A phenylalanine on a surface loop of bacterial hydrogenase 2 maturation protease offers its aromatic ring to the 63-residue helical minibinder examined here. All structures and binding outcomes that follow are computational estimates, and none has been measured.

Target: MTGGLLVAGIGNLFLGDDGFGPEVVRRLVADPGPPLPPGVRVVDYGIRGMHLAYDLLDGYDALVLVDACPGGGAPGELTVLEVGPDDLGTGEFDAHGMNPVSVLANLGQLGGTLPLTHVVGCTPAGVEEGIGLSEAVAAAVPEAVAEVRALVRRLTAAGPAPRTPTQEPAPARTRRS

Starting binder: MDERIRKLIRRMLKLQKEFEDEEEFMELLEELREEYENGNKEEFIEKFEKIVEKFEEKLKRRR

Computed backbone of the complex, before any changes:
């Protein structure tokens, strides 16, 4: 791995469970457990999705994006998705949303290349005005930290990890998450 | 949730649209988050009010 690995938290602290990404990243940085491997950068981007896109132009080998993902399973449920380059070309921008796909699509408009990307997502209970995570999402944070650590270990140990037969490179397939 | 905090959040959400890329704004939000975690509600509200008032005044001076 020559370009490094970026772990990015995205979300709005003032919109309830939309603070999930930043909280996971904060916990990861503050955790006194085993240090992350060399070449791993962990950043809380908050709502600054264009800042993330500009940083990705520096040429990372892999990205782990941590974000609240509406429309999944029960509140607090974690999902890990591999995001393919075709997601940048779909044009599914939300002008005011903090959708991880729209952040990565900005990378394509800037002329960047999507690195190997995984999204660690959590189904929010609510994203209404408020500070602090719901009970269900807060309970998922330690598991999300562990999932990010497992991904980081896999991605740094052998270069890009071989895909398992159940994982797909793009969300356009019939895979459910 | 305390109604004073809810009103401050609504004001803050408007400011985020205007100042999201400004470094001073983002630094003050991180300090606010740390104050929230310290658990002293009245100190948190006071700091939140100061940040909101500062940037609302800054916004008024834009013409």

That ring, the target's Phe14, touches binder residues Ile9, Met12, Gln16, Leu29, Leu32 and Phe48. Around it the target presents a loop from Glu129 to Gly132, another bearing Ile47 and Arg48, and the charged trio Glu23, Arg26 and Asp44. Mutations are always in the binder, and each mutant is compared with the baseline, the best design so far.

Once R10M+R33L+F48M is made, the binder is predicted to grip the target far more loosely. Met10 and Leu33, both uncharged, give up salt bridges to the target's Glu129 and Glu23, and Met48 only grazes Phe14. Any of these losses could contribute.

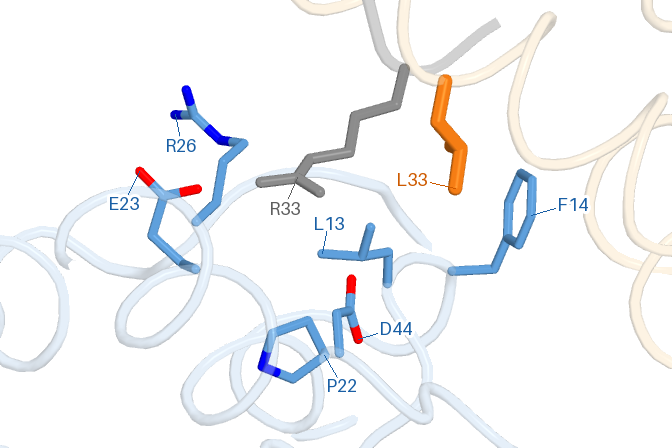
R33L, with the old side chain gray, the new one orange, and target residues including Leu13, Phe14 and Glu23 blue. In every panel, a dashed line is a polar contact in that particular model; the description keeps to bonds found in a majority of the models.

Predicted binding after I9L+M12V+Q16R deteriorates sharply. All three original side chains touch the target's Phe14, and Gln16 also hydrogen-bonds to its Asn12. The mutant cannot be placed reliably, so its contacts are unknown, but reshaping so much of the ring's surroundings is a plausible cause.

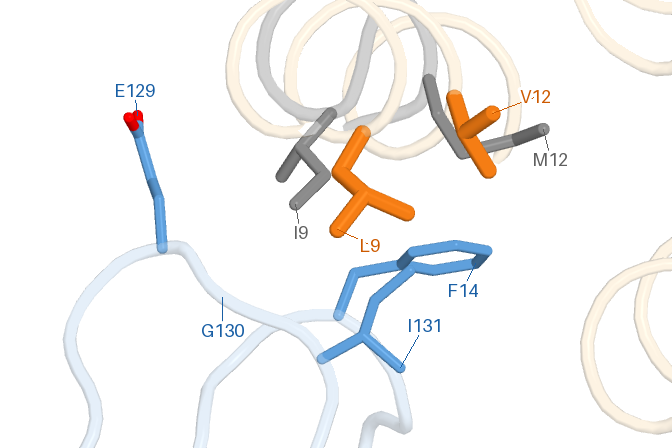
I9L and M12V, overlaid on the baseline pose, near target Phe14 and Glu129 to Ile131.

One would expect the L13R mutant to bind more weakly. The binder's Leu13, on the first helix, rests against the target's Leu15 and Glu129. Arginine keeps the Leu15 contact and gains a salt bridge to Glu129, yet the ion pair apparently does not repay replacing a compact, nonpolar side chain.

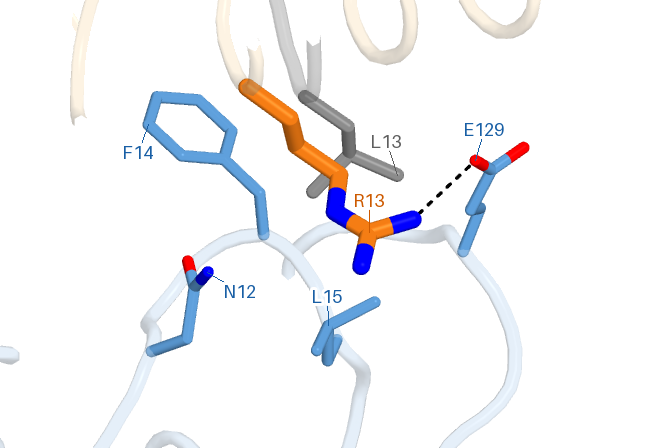
L13R beside target Leu15 and Glu129.

Predicted affinity after R33A+Y36I stands below the baseline's. On the second helix, Ala33 still touches the target's Leu13 but reaches neither Glu23 nor Arg26. Ile36 retains contact with the target's Ile131 but lacks the hydroxyl with which tyrosine can bond to that residue's backbone. The two effects cannot be separated.

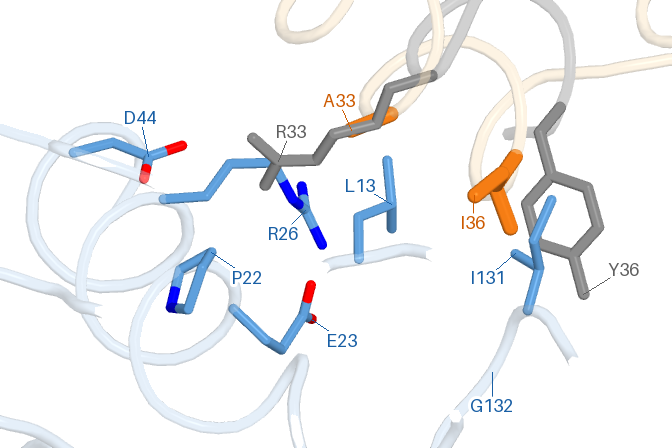
R33A and Y36I among target Leu13, Glu23, Arg26 and Ile131.

The computed effect of I9T+E20D+E37Y is roughly neutral, and the baseline stays. Thr9 keeps Phe14 but leaves the target's Glu129 loop, while the shorter Asp20 lets go of Ile47. Tyr37 trades a salt bridge with the target's Arg26 for packing, and removes a negative charge near its Glu23. Gains and losses may cancel.

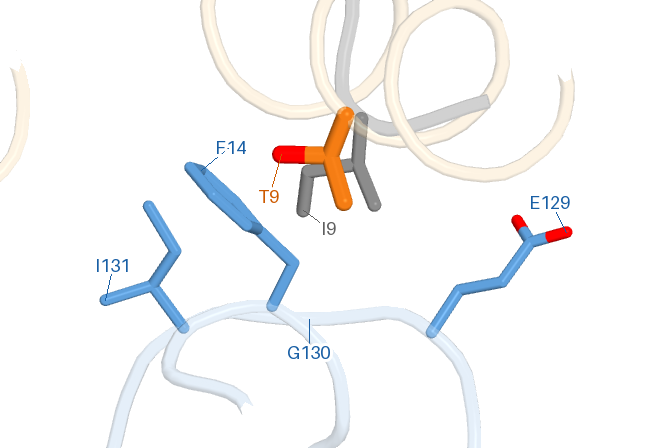
I9T near target Phe14 and Glu129 to Ile131.

With I9W+Q16N, the binder is expected to hold the target much more loosely. No dependable pose emerges. Tryptophan may be too bulky for Ile9's place between the target's Phe14 and Ile131, and asparagine, one carbon shorter than glutamine, may fall short of Asn12.

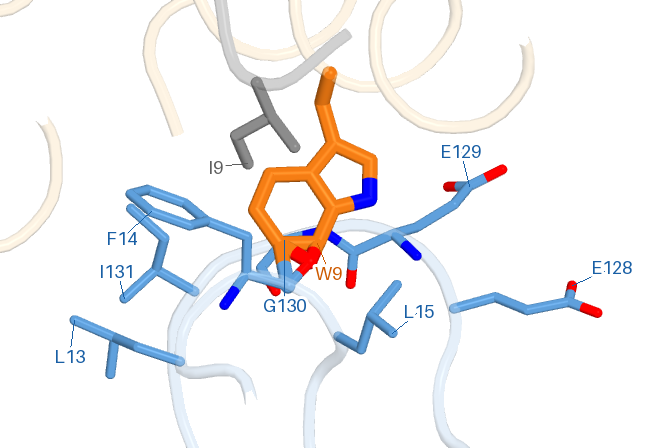
I9W with target Phe14 and Glu128 to Ile131.

Modelled binding after R6Q+L13F falls steeply, again without a trustworthy pose. The binder's Arg6 only brushes the target's Glu129, so suspicion falls on the large ring replacing leucine beside the target's Leu15, though neither mutation is tested alone.

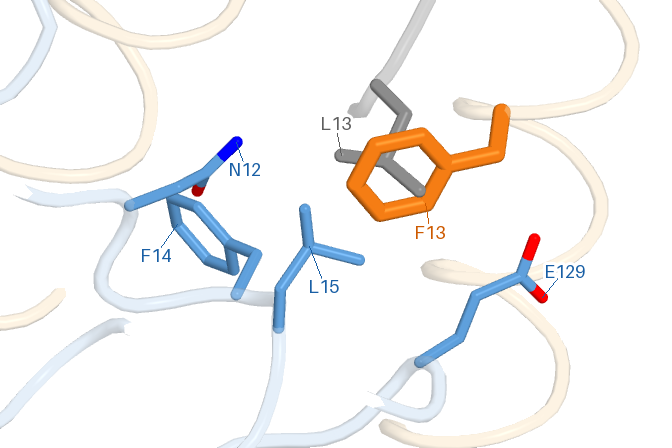
L13F beside target Phe14, Leu15 and Glu129.

One would expect M1E+R10P+E20V to bind more tightly, and it becomes the baseline. Glu1 loses methionine's contact with the target's Gly130, and Pro10 touches Glu129 without a salt bridge. In the binder's loop, Val20 keeps the Ile47 contact and adds both packing and a backbone hydrogen bond to Arg48. A nonpolar side chain beside Ile47 is the likeliest benefit, although the three changes arrive together. The hydrogen bond from the binder's Tyr36 to Ile131 disappears, so it seems dispensable.

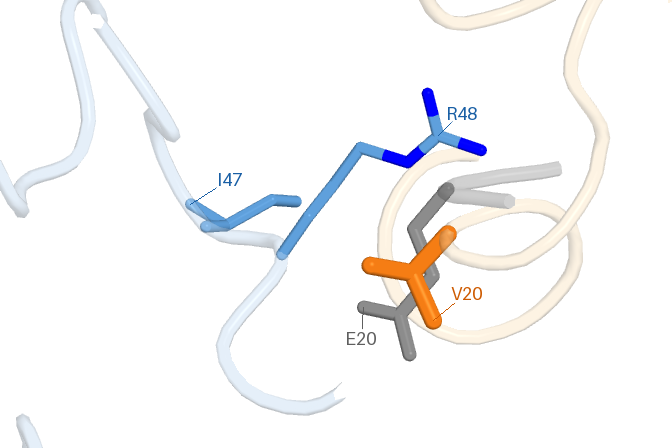
E20V beside target Ile47 and Arg48.

Predicted affinity after E23D+Y36R+F48L lies far below the new baseline's. The binder's residue 23 loses only a marginal contact with the target's Arg48. Arg36 still touches Ile131 and adds the target's Leu13, while Leu48 still meets Phe14. The contacts explain little, but two aromatic rings are gone and a charge now sits among nonpolar groups.

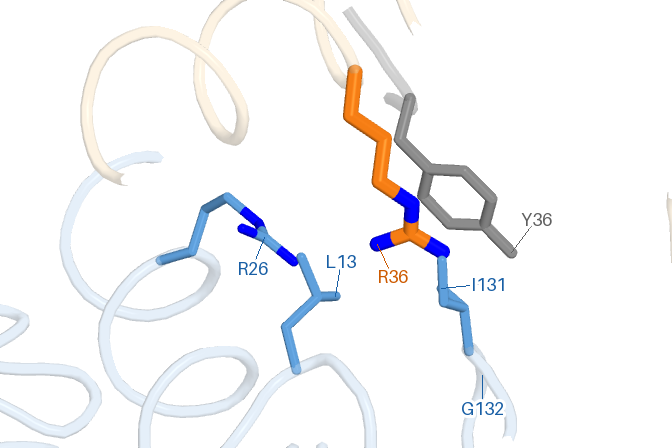
Y36R near target Leu13, Arg26 and Ile131.

The predicted effect of L13R+Y36R is a large reduction, with no reliable pose. Charges replace the side chains that lie against the target's Leu15 and Ile131. Since L13R alone costs less in the starting design, Arg36 probably adds to the damage.

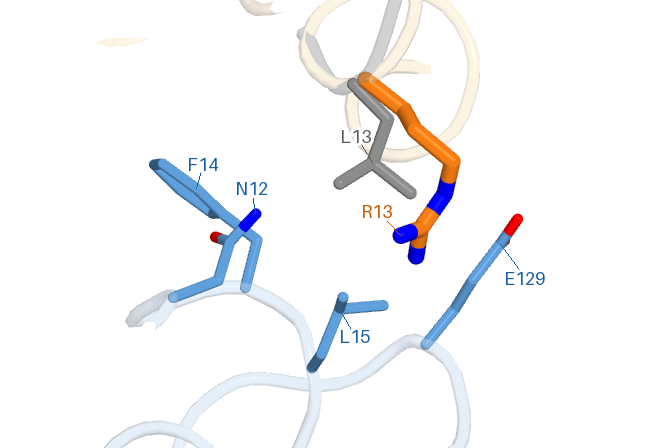
L13R, overlaid on the baseline pose, near target Leu15 and Glu129.

Once M26H+E34D is made, the modelled grip tightens, and both mutations are carried forward. On the second helix, His26 preserves methionine's packing against the target's Arg48 and adds a hydrogen bond to it. The binder's Arg33 also regains a salt bridge to the target's Glu23. Residue 34 makes no lasting contact in either form, so the histidine is the more probable contributor.

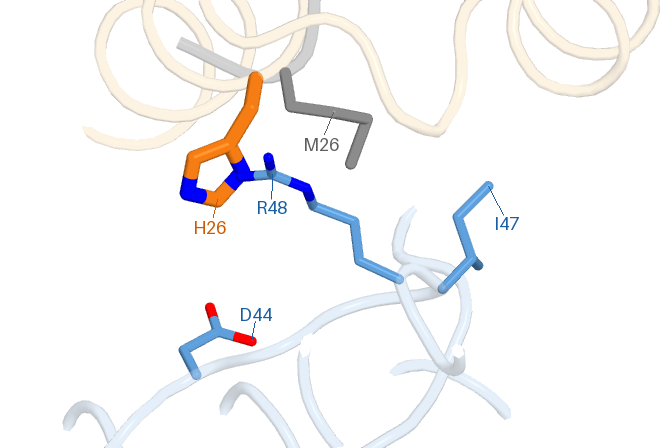
M26H near target Asp44, Ile47 and Arg48.

Predicted binding after E37A improves, giving a new baseline. The binder's Glu37 pairs with the target's Arg26 but also lies near its Glu23. Alanine still touches Arg26, and relief of the repulsion may outweigh the lost salt bridge. Neighbors adjust too: the binder's His26 now bonds to the backbone of Asp44 and touches Tyr45, while Arg33 pairs with Asp44 instead of Glu23.

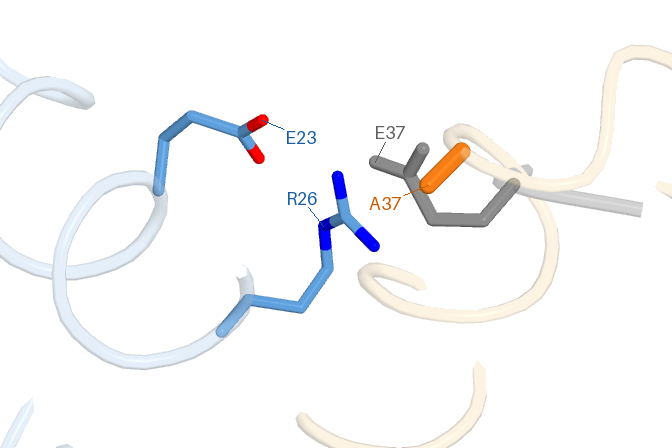
E37A beside target Glu23 and Arg26.

One would expect I9T+Y36L to bind far more weakly. Thr9 keeps Phe14 but loses the target's Glu129 and Gly130, and Leu36 scarcely reaches Ile131, where tyrosine covers both Ile131 and Gly132. The same target loop is thus released at two points. The binder's His26 also loses its bond to Asp44.

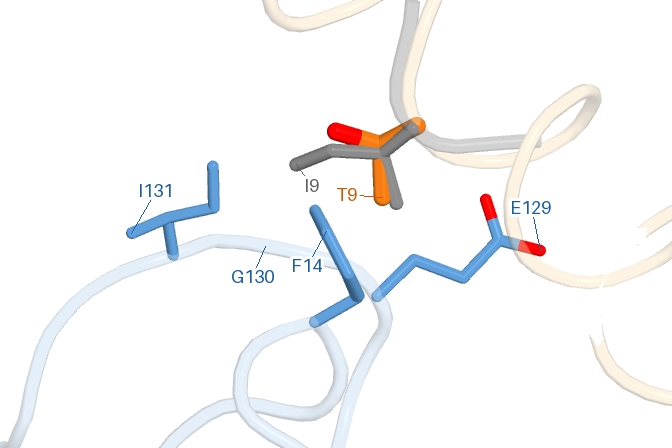
I9T with target Phe14, Glu129, Gly130 and Ile131.

Computed affinity after I9R+R33H stands below the baseline's. Arg9 touches the target's Phe14 and Gly130 but forms no ion pair with Glu129, with which the binder's Leu13 also loses contact. His33 exchanges the Asp44 salt bridge for a hydrogen bond to the target's Glu23. Tyr36 recovers its bond to Ile131, evidently without making up the difference.

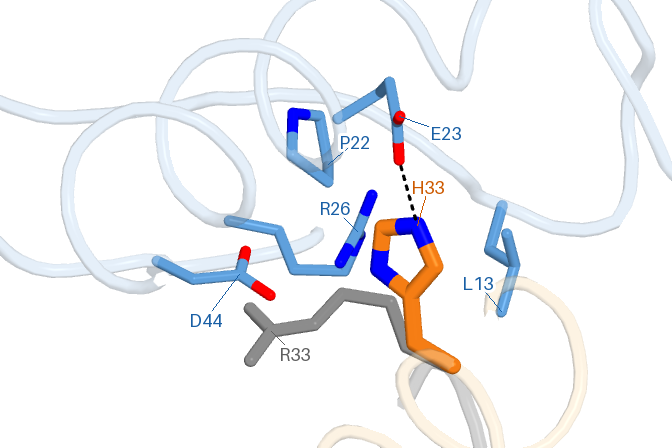
R33H among target Leu13, Pro22, Glu23, Arg26 and Asp44.

The predicted effect of Y36L alone is a reduction. Leucine holds the target's Ile131 but not Gly132, and the binder's His26 again loses Asp44 and Tyr45. Tyrosine's broad ring may help seat the whole second helix. The drop is smaller than for I9T+Y36L, implying that Thr9 carries its own cost in this setting.

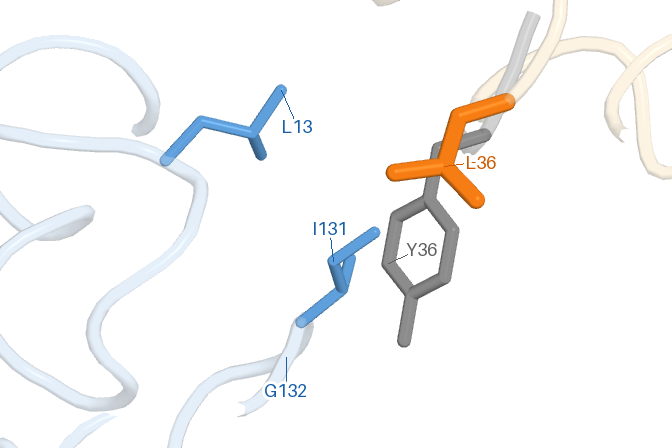
Y36L near target Leu13, Ile131 and Gly132.

With I9V+L13F+H26Q, the predicted grip is much looser. The smaller Val9 loses the target's Gly130, and Gln26 retains Arg48 but neither Asp44 nor Tyr45. Phe13 adds a contact with Phe14, yet both mutants carrying it fare badly, so extra contact need not mean a better fit.

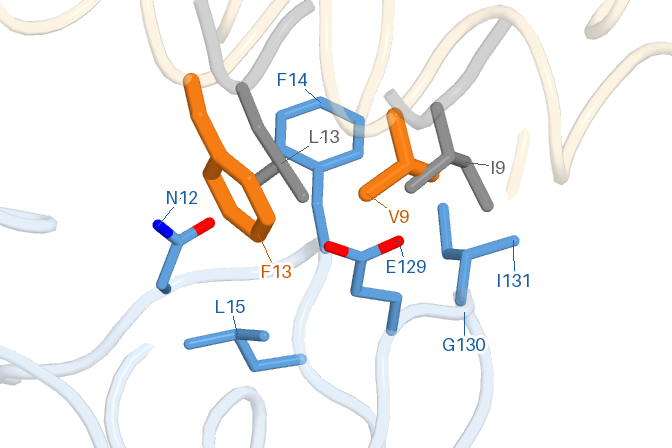
L13F and I9V near target Phe14, Leu15, Glu129 and Gly130.

The best design overall carries M1E+R10P+E20V+M26H+E34D+E37A. It has a confidently modelled interface and is predicted to bind far better than the starting binder.

Final binder: EDERIRKLIPRMLKLQKEFVDEEEFHELLEELRDEYANGNKEEFIEKFEKIVEKFEEKLKRRR

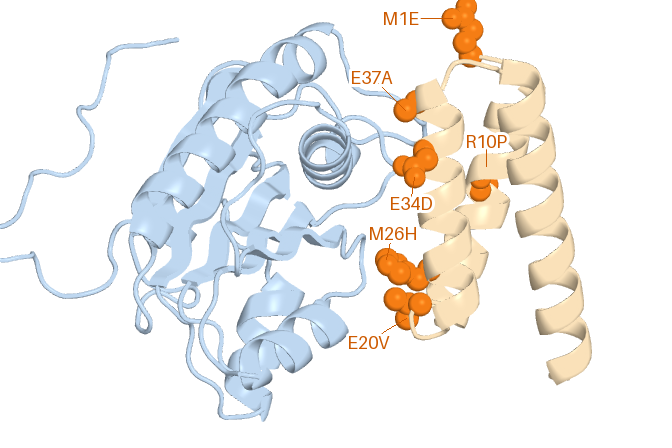
The whole final complex, with the target pale blue, the binder pale orange and side chains that differ from the start as orange spheres.

For this target, the predictions favor a largely nonpolar enclosure for Phe14, built from binder Ile9, Met12, Leu29, Leu32 and Phe48, with Gln16 supplying a hydrogen bond to Asn12. They favor leucine at binder position 13 against Leu15, and tyrosine at 36 across Ile131 and Gly132, apparently more for its ring than its hydroxyl. At the edges, the preferred design has a small hydrophobic residue at 20 beside Ile47, histidine at 26 near Asp44 and Arg48, arginine at 33 within reach of the target's acids, and a small neutral residue at 37. Only the preferences at 13, 36 and 37 rest on single mutations.

The predictions discourage resizing the side chains around Phe14, putting arginine at binder position 9, 13 or 36, and placing an acid near the target's Glu23. A salt bridge is not worth pursuing here at the price of nonpolar fit or a nearby repulsion.